Mutating a nanobody against a Bacillales DUF2536 family protein

Target, a DUF2536 family protein from Bacillales: MDFILDKIETKIEFFEAWDLAALERLIDEAVNRNKALMLDVHSIGHQSVFHPLRGGMLYTAAVHFKLKSV

Starting nanobody binder, numbered sequentially along the chain: QVQLQESGGGLVQAGGSLRLSCTASGRTFSAYSMGWFRQAPGKDREFVAAIDYSDGSTDNAGSVKGRFTISRDNAKNTVYLQMNSLKPEDTAVYYCAALPGYYSRDEYRYLYWGQGTQVTVSS

Modelled complex:
């Protein structure tokens, strides 16, 4: 019986930044952090939205991590 | 999520100096511009100084220009405010704040805030 109790879940992390370079730094750190958990990037969603109350273009990302395929 | 904790506040005589520290934990510090704001009793919170995440350039409010210096140490996840030639009108609670992107004087651009540290300047 090949039952793997540590078989991985999916994980989604959300990020926001006022510019793309900052957003990239946040995503890069998250990629590195999730490598230690054996999670790879499955997909990335990105949107740009004007935030009227904060007064700027907000760049967002949803990064979907999944168990690394070996 | 960035958690910020200020330290180094206290009582000081006019003409004296203090250095405030703000330590960040959570997400990577290098993606954030850092700012210092202050609020005196009965007044609105006002911009004091900021340091940009991209190139480390700094901006100071006119009222503190030449007296206060903001700096950062990314290896320690810490931003500093060196406060020289202190005046009684510098008495306030000083707040550290973080902004993911290019700096701003506008407090509404800062997403994460510390609890503040009291600075009291006696005459």
């Amino acid at each position: 019986m090949d039952f793997i109790l540590d078989k991985i879940e999916t994980k989604i992390e959300f990020f926001e930044a006022w510019d793309l370079a900052a957003l990239e730094r946040l995503i890069d750190e998250a990629v590195n952090r999730n490598k230690a958990l054996m999670l790879d990037v499955h997909s990335i969603g990105h949107q740009s939205v004007f935030h009227p109350l904060r007064g700027g273009m907000l760049y967002t990302a949803a990064v979907h991590f999944k168990l690394k395929s070996v | 999520q960035v958690q910020l904790q200020e330290s180094g506040g206290g009582l000081v005589q006019a003409g004296g100096s203090l250095r405030l520290s703000c330590t960040a934990s959570g997400r990577t510090f290098s993606a954030y511009s850092m700012g210092w704001f202050r609020q005196a009793p009965g007044k609105d919170r006002e911009f004091v100084a900021a340091i940009d995440y991209s190139d480390g350039s700094t901006d100071n409010a006119g009222s503190v220009k030449g007296r206060f210096t903001i700096s950062r140490d990314n290896a320690k996840n810490t931003v500093y405010l060196q406060m020289n030639s202190l005046k009684p009108e510098d008495t306030a609670v000083y707040y550290c704040a973080a902004l993911p992107g290019y700096y701003s004087r506008d407090e509404y651009r800062y997403l994460y805030w510390g609890q503040g540290t009291q600075v009291t300047v006696s005459s």

All structures and binding outcomes here are computed predictions, and none was checked by experiment.

1. Leu99Ile and Gly101Phe, in the binder's CDR3, were predicted to impair binding. Ile99 still lay against target Trp18, and Phe101 pressed on target Ala22, Arg25 and Leu26, where glycine had made little contact. The binder shifted, perhaps to accommodate the ring, and its Ser30 and Tyr53 lost hydrogen bonds to target Arg25 and Asp19.

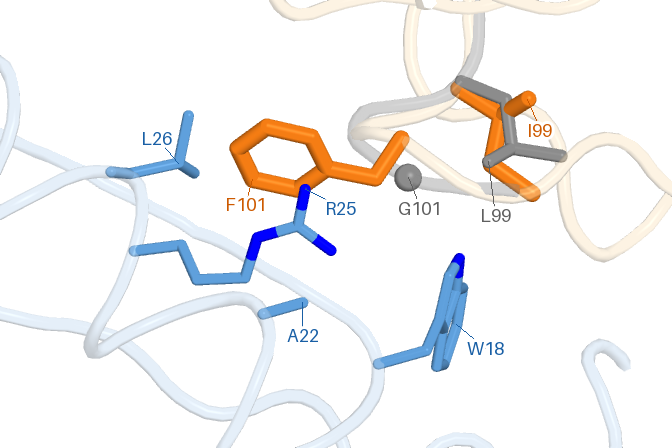
Gly101Phe and Leu99Ile (old side chains gray, new orange) near target Trp18, Ala22, Arg25 and Leu26 (blue), with the old binder overlaid on the new pose. The close-ups each come from a single predicted structure, whose polar contacts are dashed; only those that persist from model to model count as bonds in the text.

2. Relative to the starting design, the CDR3 variant Pro100Trp with Tyr102His was expected to bind far worse. Binder Pro100 had rested on target Glu16, Ala17 and Trp18, and Tyr102 on target Asp19. No reliable binding pose emerged, possibly because tryptophan was too large for the proline's place.

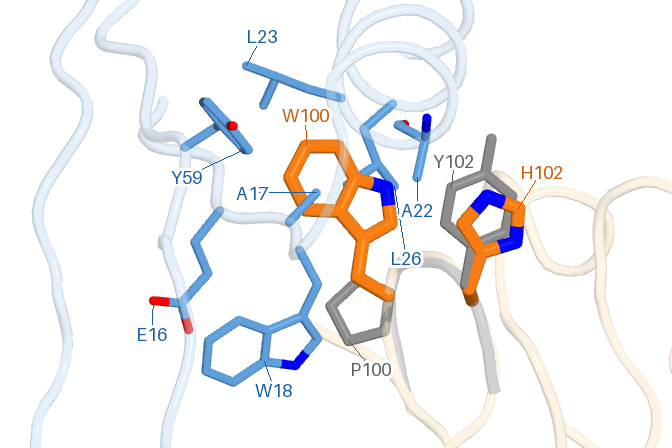
Pro100Trp and Tyr102His overlaid on the earlier pose, near target Glu16, Ala17, Trp18 and Leu26.

3. With Ser54Gly in CDR2 and Gly101Lys in CDR3, the modelled complex was far less stable. Both original residues had only grazed the target, and the variant could not be placed with confidence. As with phenylalanine, crowding at binder position 101 was a plausible cause.

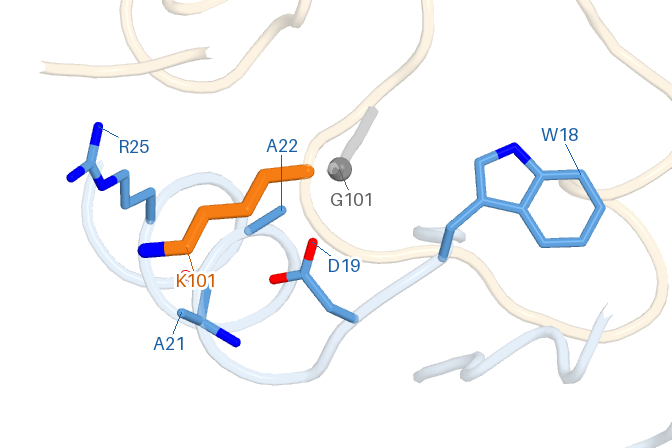
Gly101Lys overlaid on the earlier pose, near target Trp18, Asp19 and Ala22.

4. The predicted interface after Ser54Gln and Tyr108Leu was more stable. Gln54 only skimmed the target, and Leu108 in CDR3 kept the backbone hydrogen bond to target Arg54, so local contacts did not explain the gain. Elsewhere, binder Thr28 gained a hydrogen bond to target Glu29. Both mutations were carried forward.

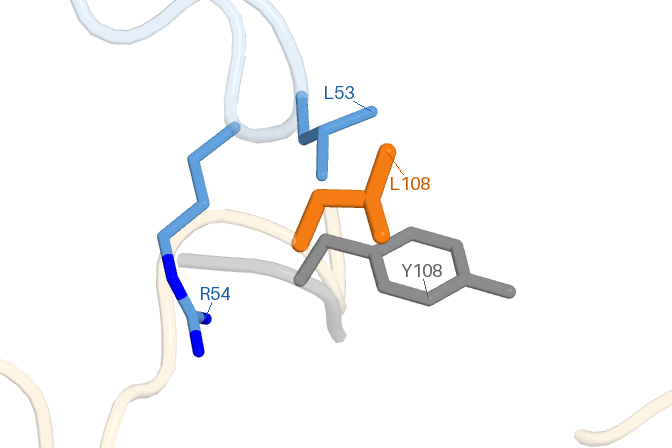
Tyr108Leu beside target Leu53 and Arg54.

5. Once Leu108Phe and Arg109Lys were introduced, the computed interaction stayed about the same. Both CDR3 positions kept their backbone hydrogen bonds, to target Arg54 and Trp18 respectively. Lysine, long and positive like arginine, also lay against the Trp18 ring. Neither mutation was kept.

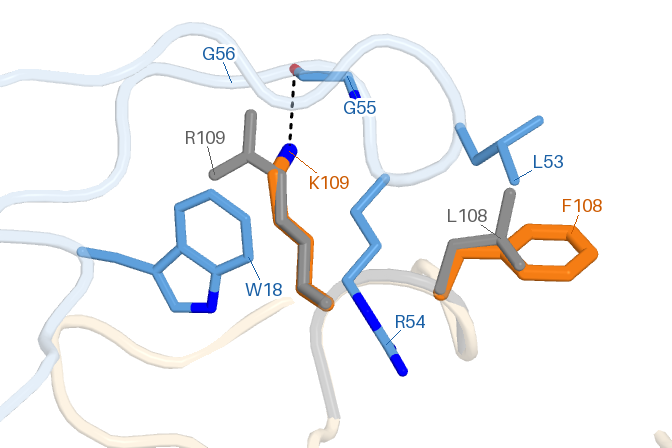
Arg109Lys and Leu108Phe near target Trp18, Arg54 and Gly55.

6. Leu99Ile with Pro100Asn was predicted to impair binding severely. Both original residues had contacted target Trp18, Pro100 through a hydrogen bond between backbones, and no dependable pose remained. Proline's rigid ring may have held CDR3 in shape for that bond.

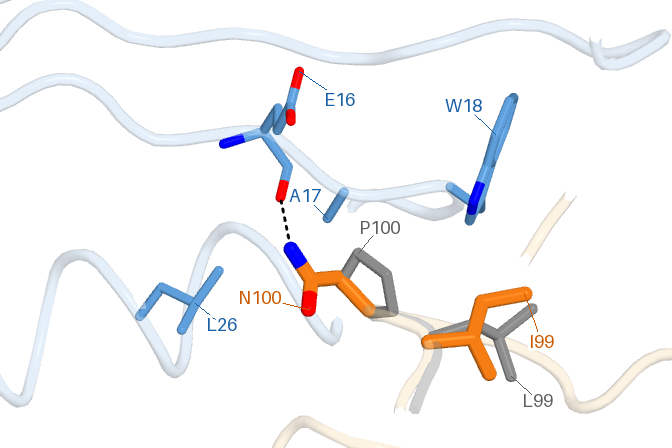
Pro100Asn and Leu99Ile near target Glu16, Ala17 and Trp18.

7. Compared with the best design so far, the variant with Gly101Lys, Tyr102Lys and Leu108Asp was expected to bind far worse. Binder residues 102 and 108 had made backbone hydrogen bonds to target Asp19 and Arg54. The new pose was too uncertain to interpret, though lysine again replaced the small Gly101.

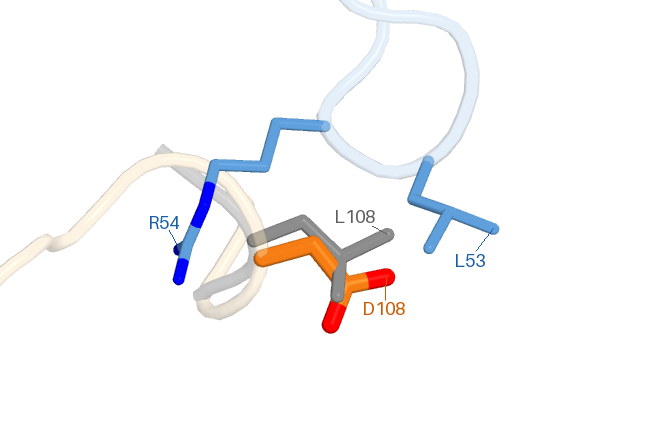
Leu108Asp overlaid on the earlier pose, beside target Leu53 and Arg54.

8. When the binder acquired Thr28Asp, Leu108Phe and Arg109Tyr, the modelled complex became much less stable. In CDR1, Asp28 replaced a hydrogen bond to target Glu29 with a nearby like charge, presumably repulsive. Phe108 lost steady contact, although Tyr109 still held target Trp18.

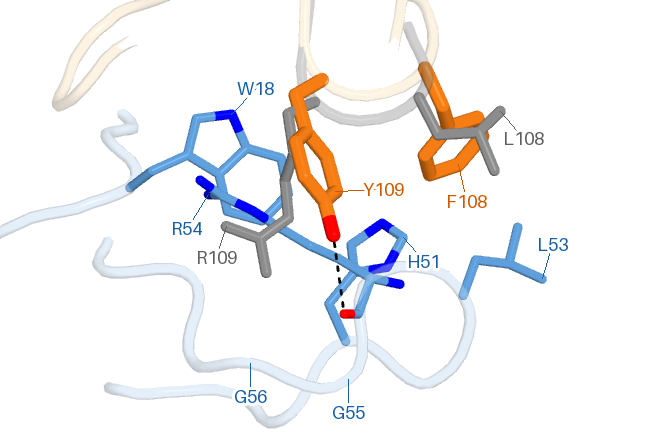
Arg109Tyr and Leu108Phe near target Trp18, Leu53 and Arg54.

9. After Tyr53Ala and Leu108Phe, the predicted interface was far less stable. Tyr53 in CDR2 had hydrogen bonded to target Asp19 and covered Ala22 and Arg25 on the target's helix, whereas alanine scarcely reached Arg25. Phe108 also lost its backbone bond, but it had been tolerated in variant 5, making the missing Tyr53 ring the likelier cause.

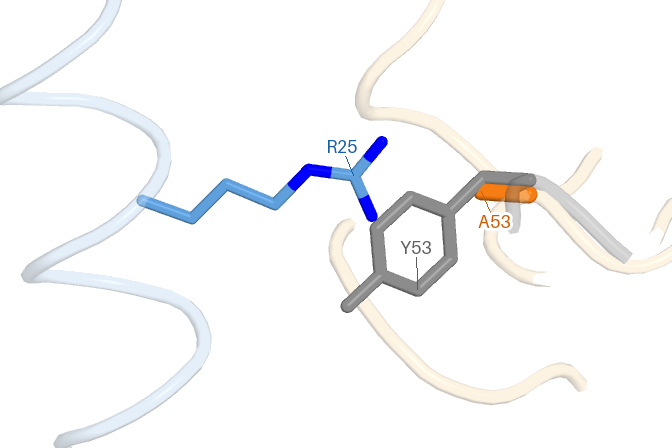
Tyr53Ala beside target Arg25, with the old binder overlaid on the new pose.

10. With Tyr53Phe, Gln54Met and Leu108Phe in place, the computed interaction was essentially unchanged. Phe53 gave up tyrosine's hydrogen bonds but still covered target Ala22 and Arg25, adding a backbone bond to the latter. Contacts at the other two positions persisted. The ring therefore seemed more important than its hydroxyl. The variant was not kept.

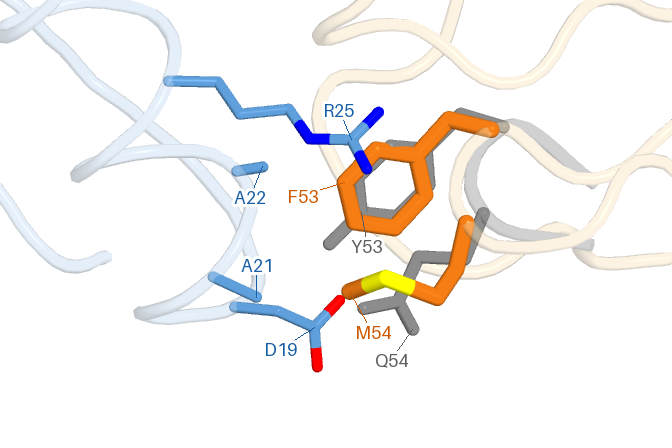
Tyr53Phe and Gln54Met near target Asp19, Ala21, Ala22 and Arg25.

11. Arg109Asp and Tyr110Asp were predicted to weaken binding greatly. Binder Arg109 had lain against target Trp18, and the Tyr110 backbone had bonded to target Arg54. No credible pose was found, and a short, negative aspartate was probably a poor partner for the tryptophan ring.

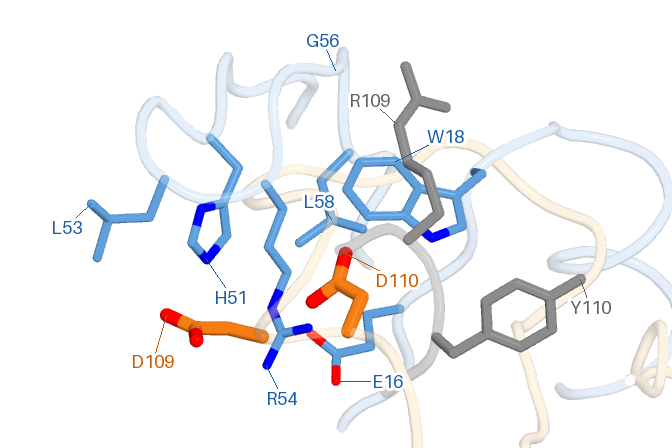
Arg109Asp and Tyr110Asp overlaid on the earlier pose, near target Glu16, Trp18 and Arg54.

12. Relative to the best design so far, Tyr53Thr with Leu108Ile was expected to bind much worse. The variant had no trustworthy pose to inspect, but threonine was probably too short to cover target Ala22 and Arg25 as the aromatic rings had.

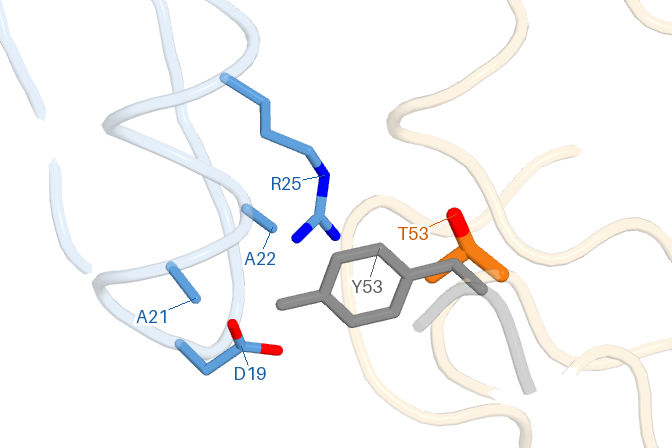
Tyr53Thr near target Asp19, Ala22 and Arg25.

13. With Leu99Thr, Tyr103Ala and Tyr112Lys in CDR3, the modelled complex was more stable. Thr99 kept leucine's contact with target Trp18 and added a hydrogen bond to it, while Ala103 and Lys112 made no lasting contact. Threonine offers both a methyl and a hydroxyl, which may have suited this spot, though its effect was not isolated. All three were carried forward.

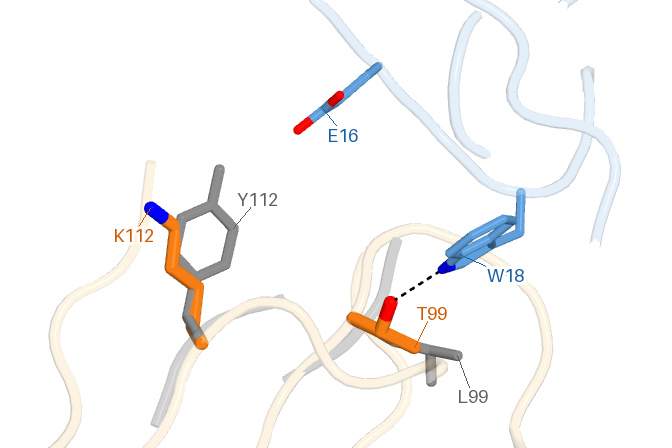
Leu99Thr and Tyr112Lys near target Glu16 and Trp18.

14. The predicted interface after Arg27Lys and Tyr102Arg was less stable. Lys27 in CDR1 gained a salt bridge with target Glu13. However, Arg102 lost tyrosine's packing against target Trp18, and binder Thr99 stopped packing there too, which may have outweighed the new charge pair.

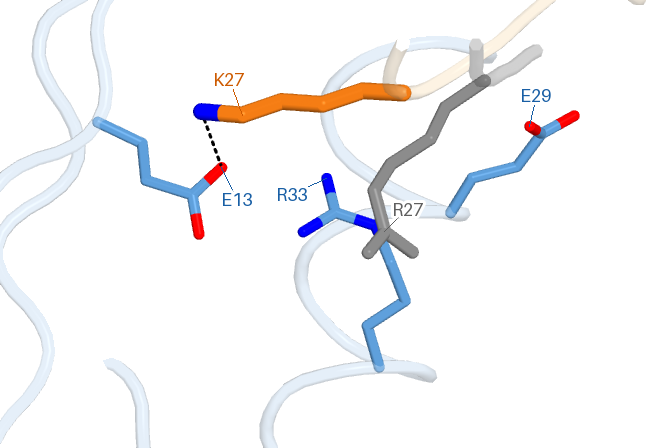
Arg27Lys near target Glu13, Glu29 and Arg33.

15. Once Ala31Val and Arg109Met were introduced, the computed interaction weakened sharply. Met109 still held target Trp18 but lacked arginine's hydrogen bonds to the backbone of target Arg54 and Gly55. Val31 in CDR1 stayed on target Leu26, yet the binder shifted, and its Ser30 and Tyr53 lost their bonds to target Arg25 and Asp19.

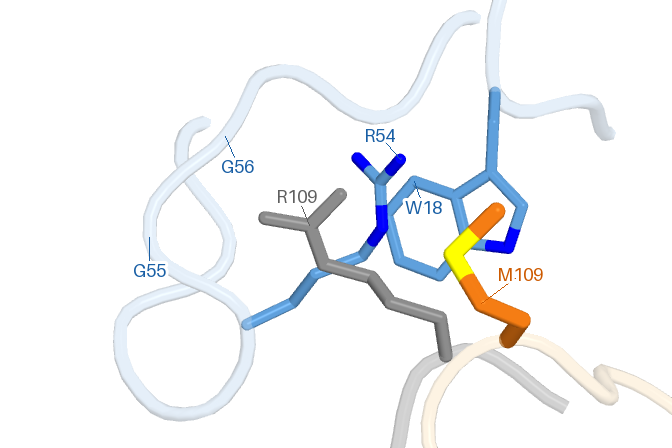
Arg109Met near target Trp18, Arg54 and Gly55.

16. Arg27Tyr with Ala31Ile was predicted to impair binding badly. Tyr27 stayed against target Arg33 without the like charge, and Ile31 reached target Arg25 as well as Leu26. Binder Ser30 again lost its backbone bond, suggesting that bulk at position 31 pushed CDR1 out of place.

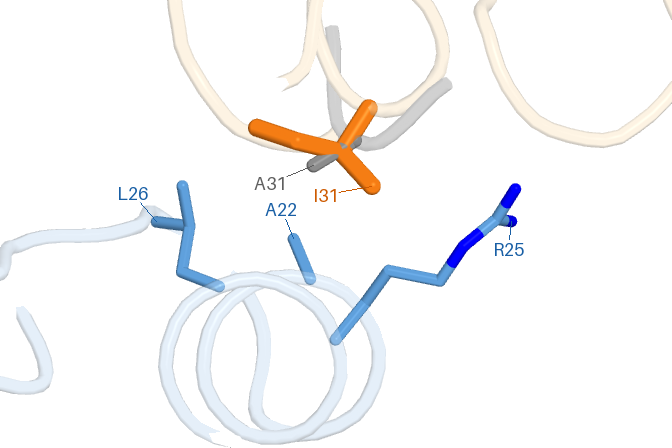
Ala31Ile near target Ala22, Arg25 and Leu26.

17. Compared with the best design so far, Arg27Leu with Asp106Asn was expected to bind better. Leu27 made no steady contact but removed a positive charge beside target Arg33. Asn106 in CDR3, whose amide can donate a hydrogen bond, bonded to the backbone of target Arg54, where aspartate had had no lasting contact. Either could have helped, and both were carried forward.

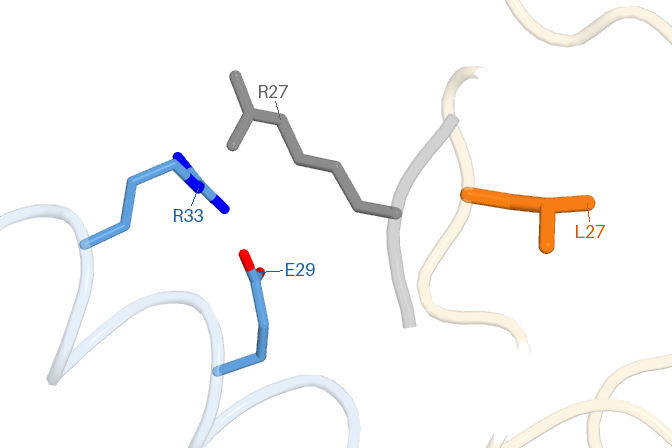
Arg27Leu near target Glu29 and Arg33.

18. When the binder acquired Ala31Val, Thr99Leu and Asn106Asp, the modelled complex became far less stable. The two reversions removed hydrogen bonds to target Trp18 and Arg54. Val31 kept alanine's contacts, but the bond from binder Ser30 to target Arg25 disappeared once more.

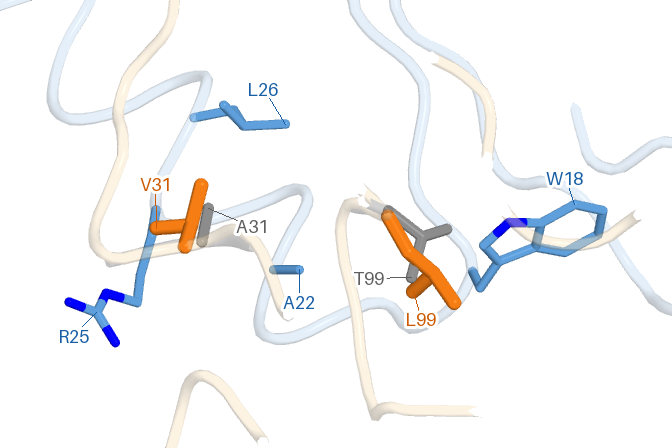
Ala31Val and Thr99Leu near target Trp18, Arg25 and Leu26.

19. After Tyr53Ile and Thr99Ser, the predicted interface was much less stable. Both positions lost their hydrogen bonds and packing, leaving Ile53 just brushing target Arg25 and Ser99 just brushing target Trp18. Hydrophobicity alone apparently could not replace the ring, nor a hydroxyl alone the threonine, though the two effects were not separated.

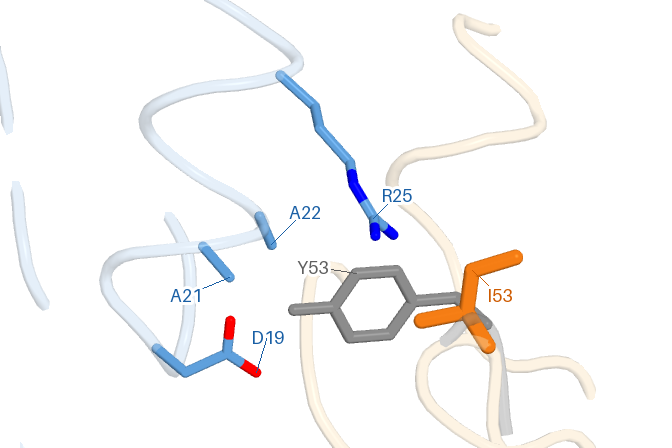
Tyr53Ile near target Asp19, Ala22 and Arg25.

The best design overall was variant 17, carrying Arg27Leu, Ser54Gln, Leu99Thr, Tyr103Ala, Asp106Asn, Tyr108Leu and Tyr112Lys. It was predicted to bind far better than the starting nanobody, with a confidently modelled interface.

Final sequence: QVQLQESGGGLVQAGGSLRLSCTASGLTFSAYSMGWFRQAPGKDREFVAAIDYQDGSTDNAGSVKGRFTISRDNAKNTVYLQMNSLKPEDTAVYYCAATPGYASRNELRYLKWGQGTQVTVSS

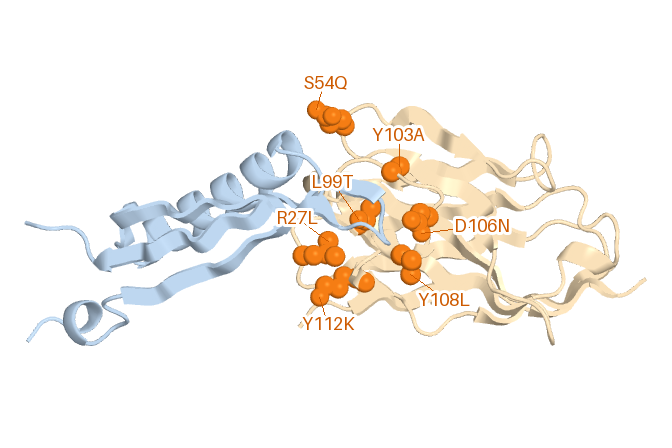
The whole final complex, with the target pale blue, the binder pale orange and side chains that differ from the start as orange spheres.

The predictions favored a binder whose CDR3 gathered around target Trp18, with threonine at 99, proline at 100, glycine at 101 and tyrosine at 102. They also favored a long, positive side chain at binder position 109, arginine or lysine, reaching from that tryptophan to the target backbone around Gly55. Binder Asn106 and the backbone of Leu108 added hydrogen bonds to target Arg54. Against the target's helix, the preference was for an aromatic ring at binder position 53 and a small alanine at 31, with Ser30 bonded to target Arg25.

The predictions disfavored bulk at binder positions 31 and 101, replacing Pro100, and losing the ring at 53 or the charge at 109. Like charges beside target Glu29 or Arg33 also looked best avoided. Because every variant combined mutations, these preferences remained inferences from the pattern of outcomes.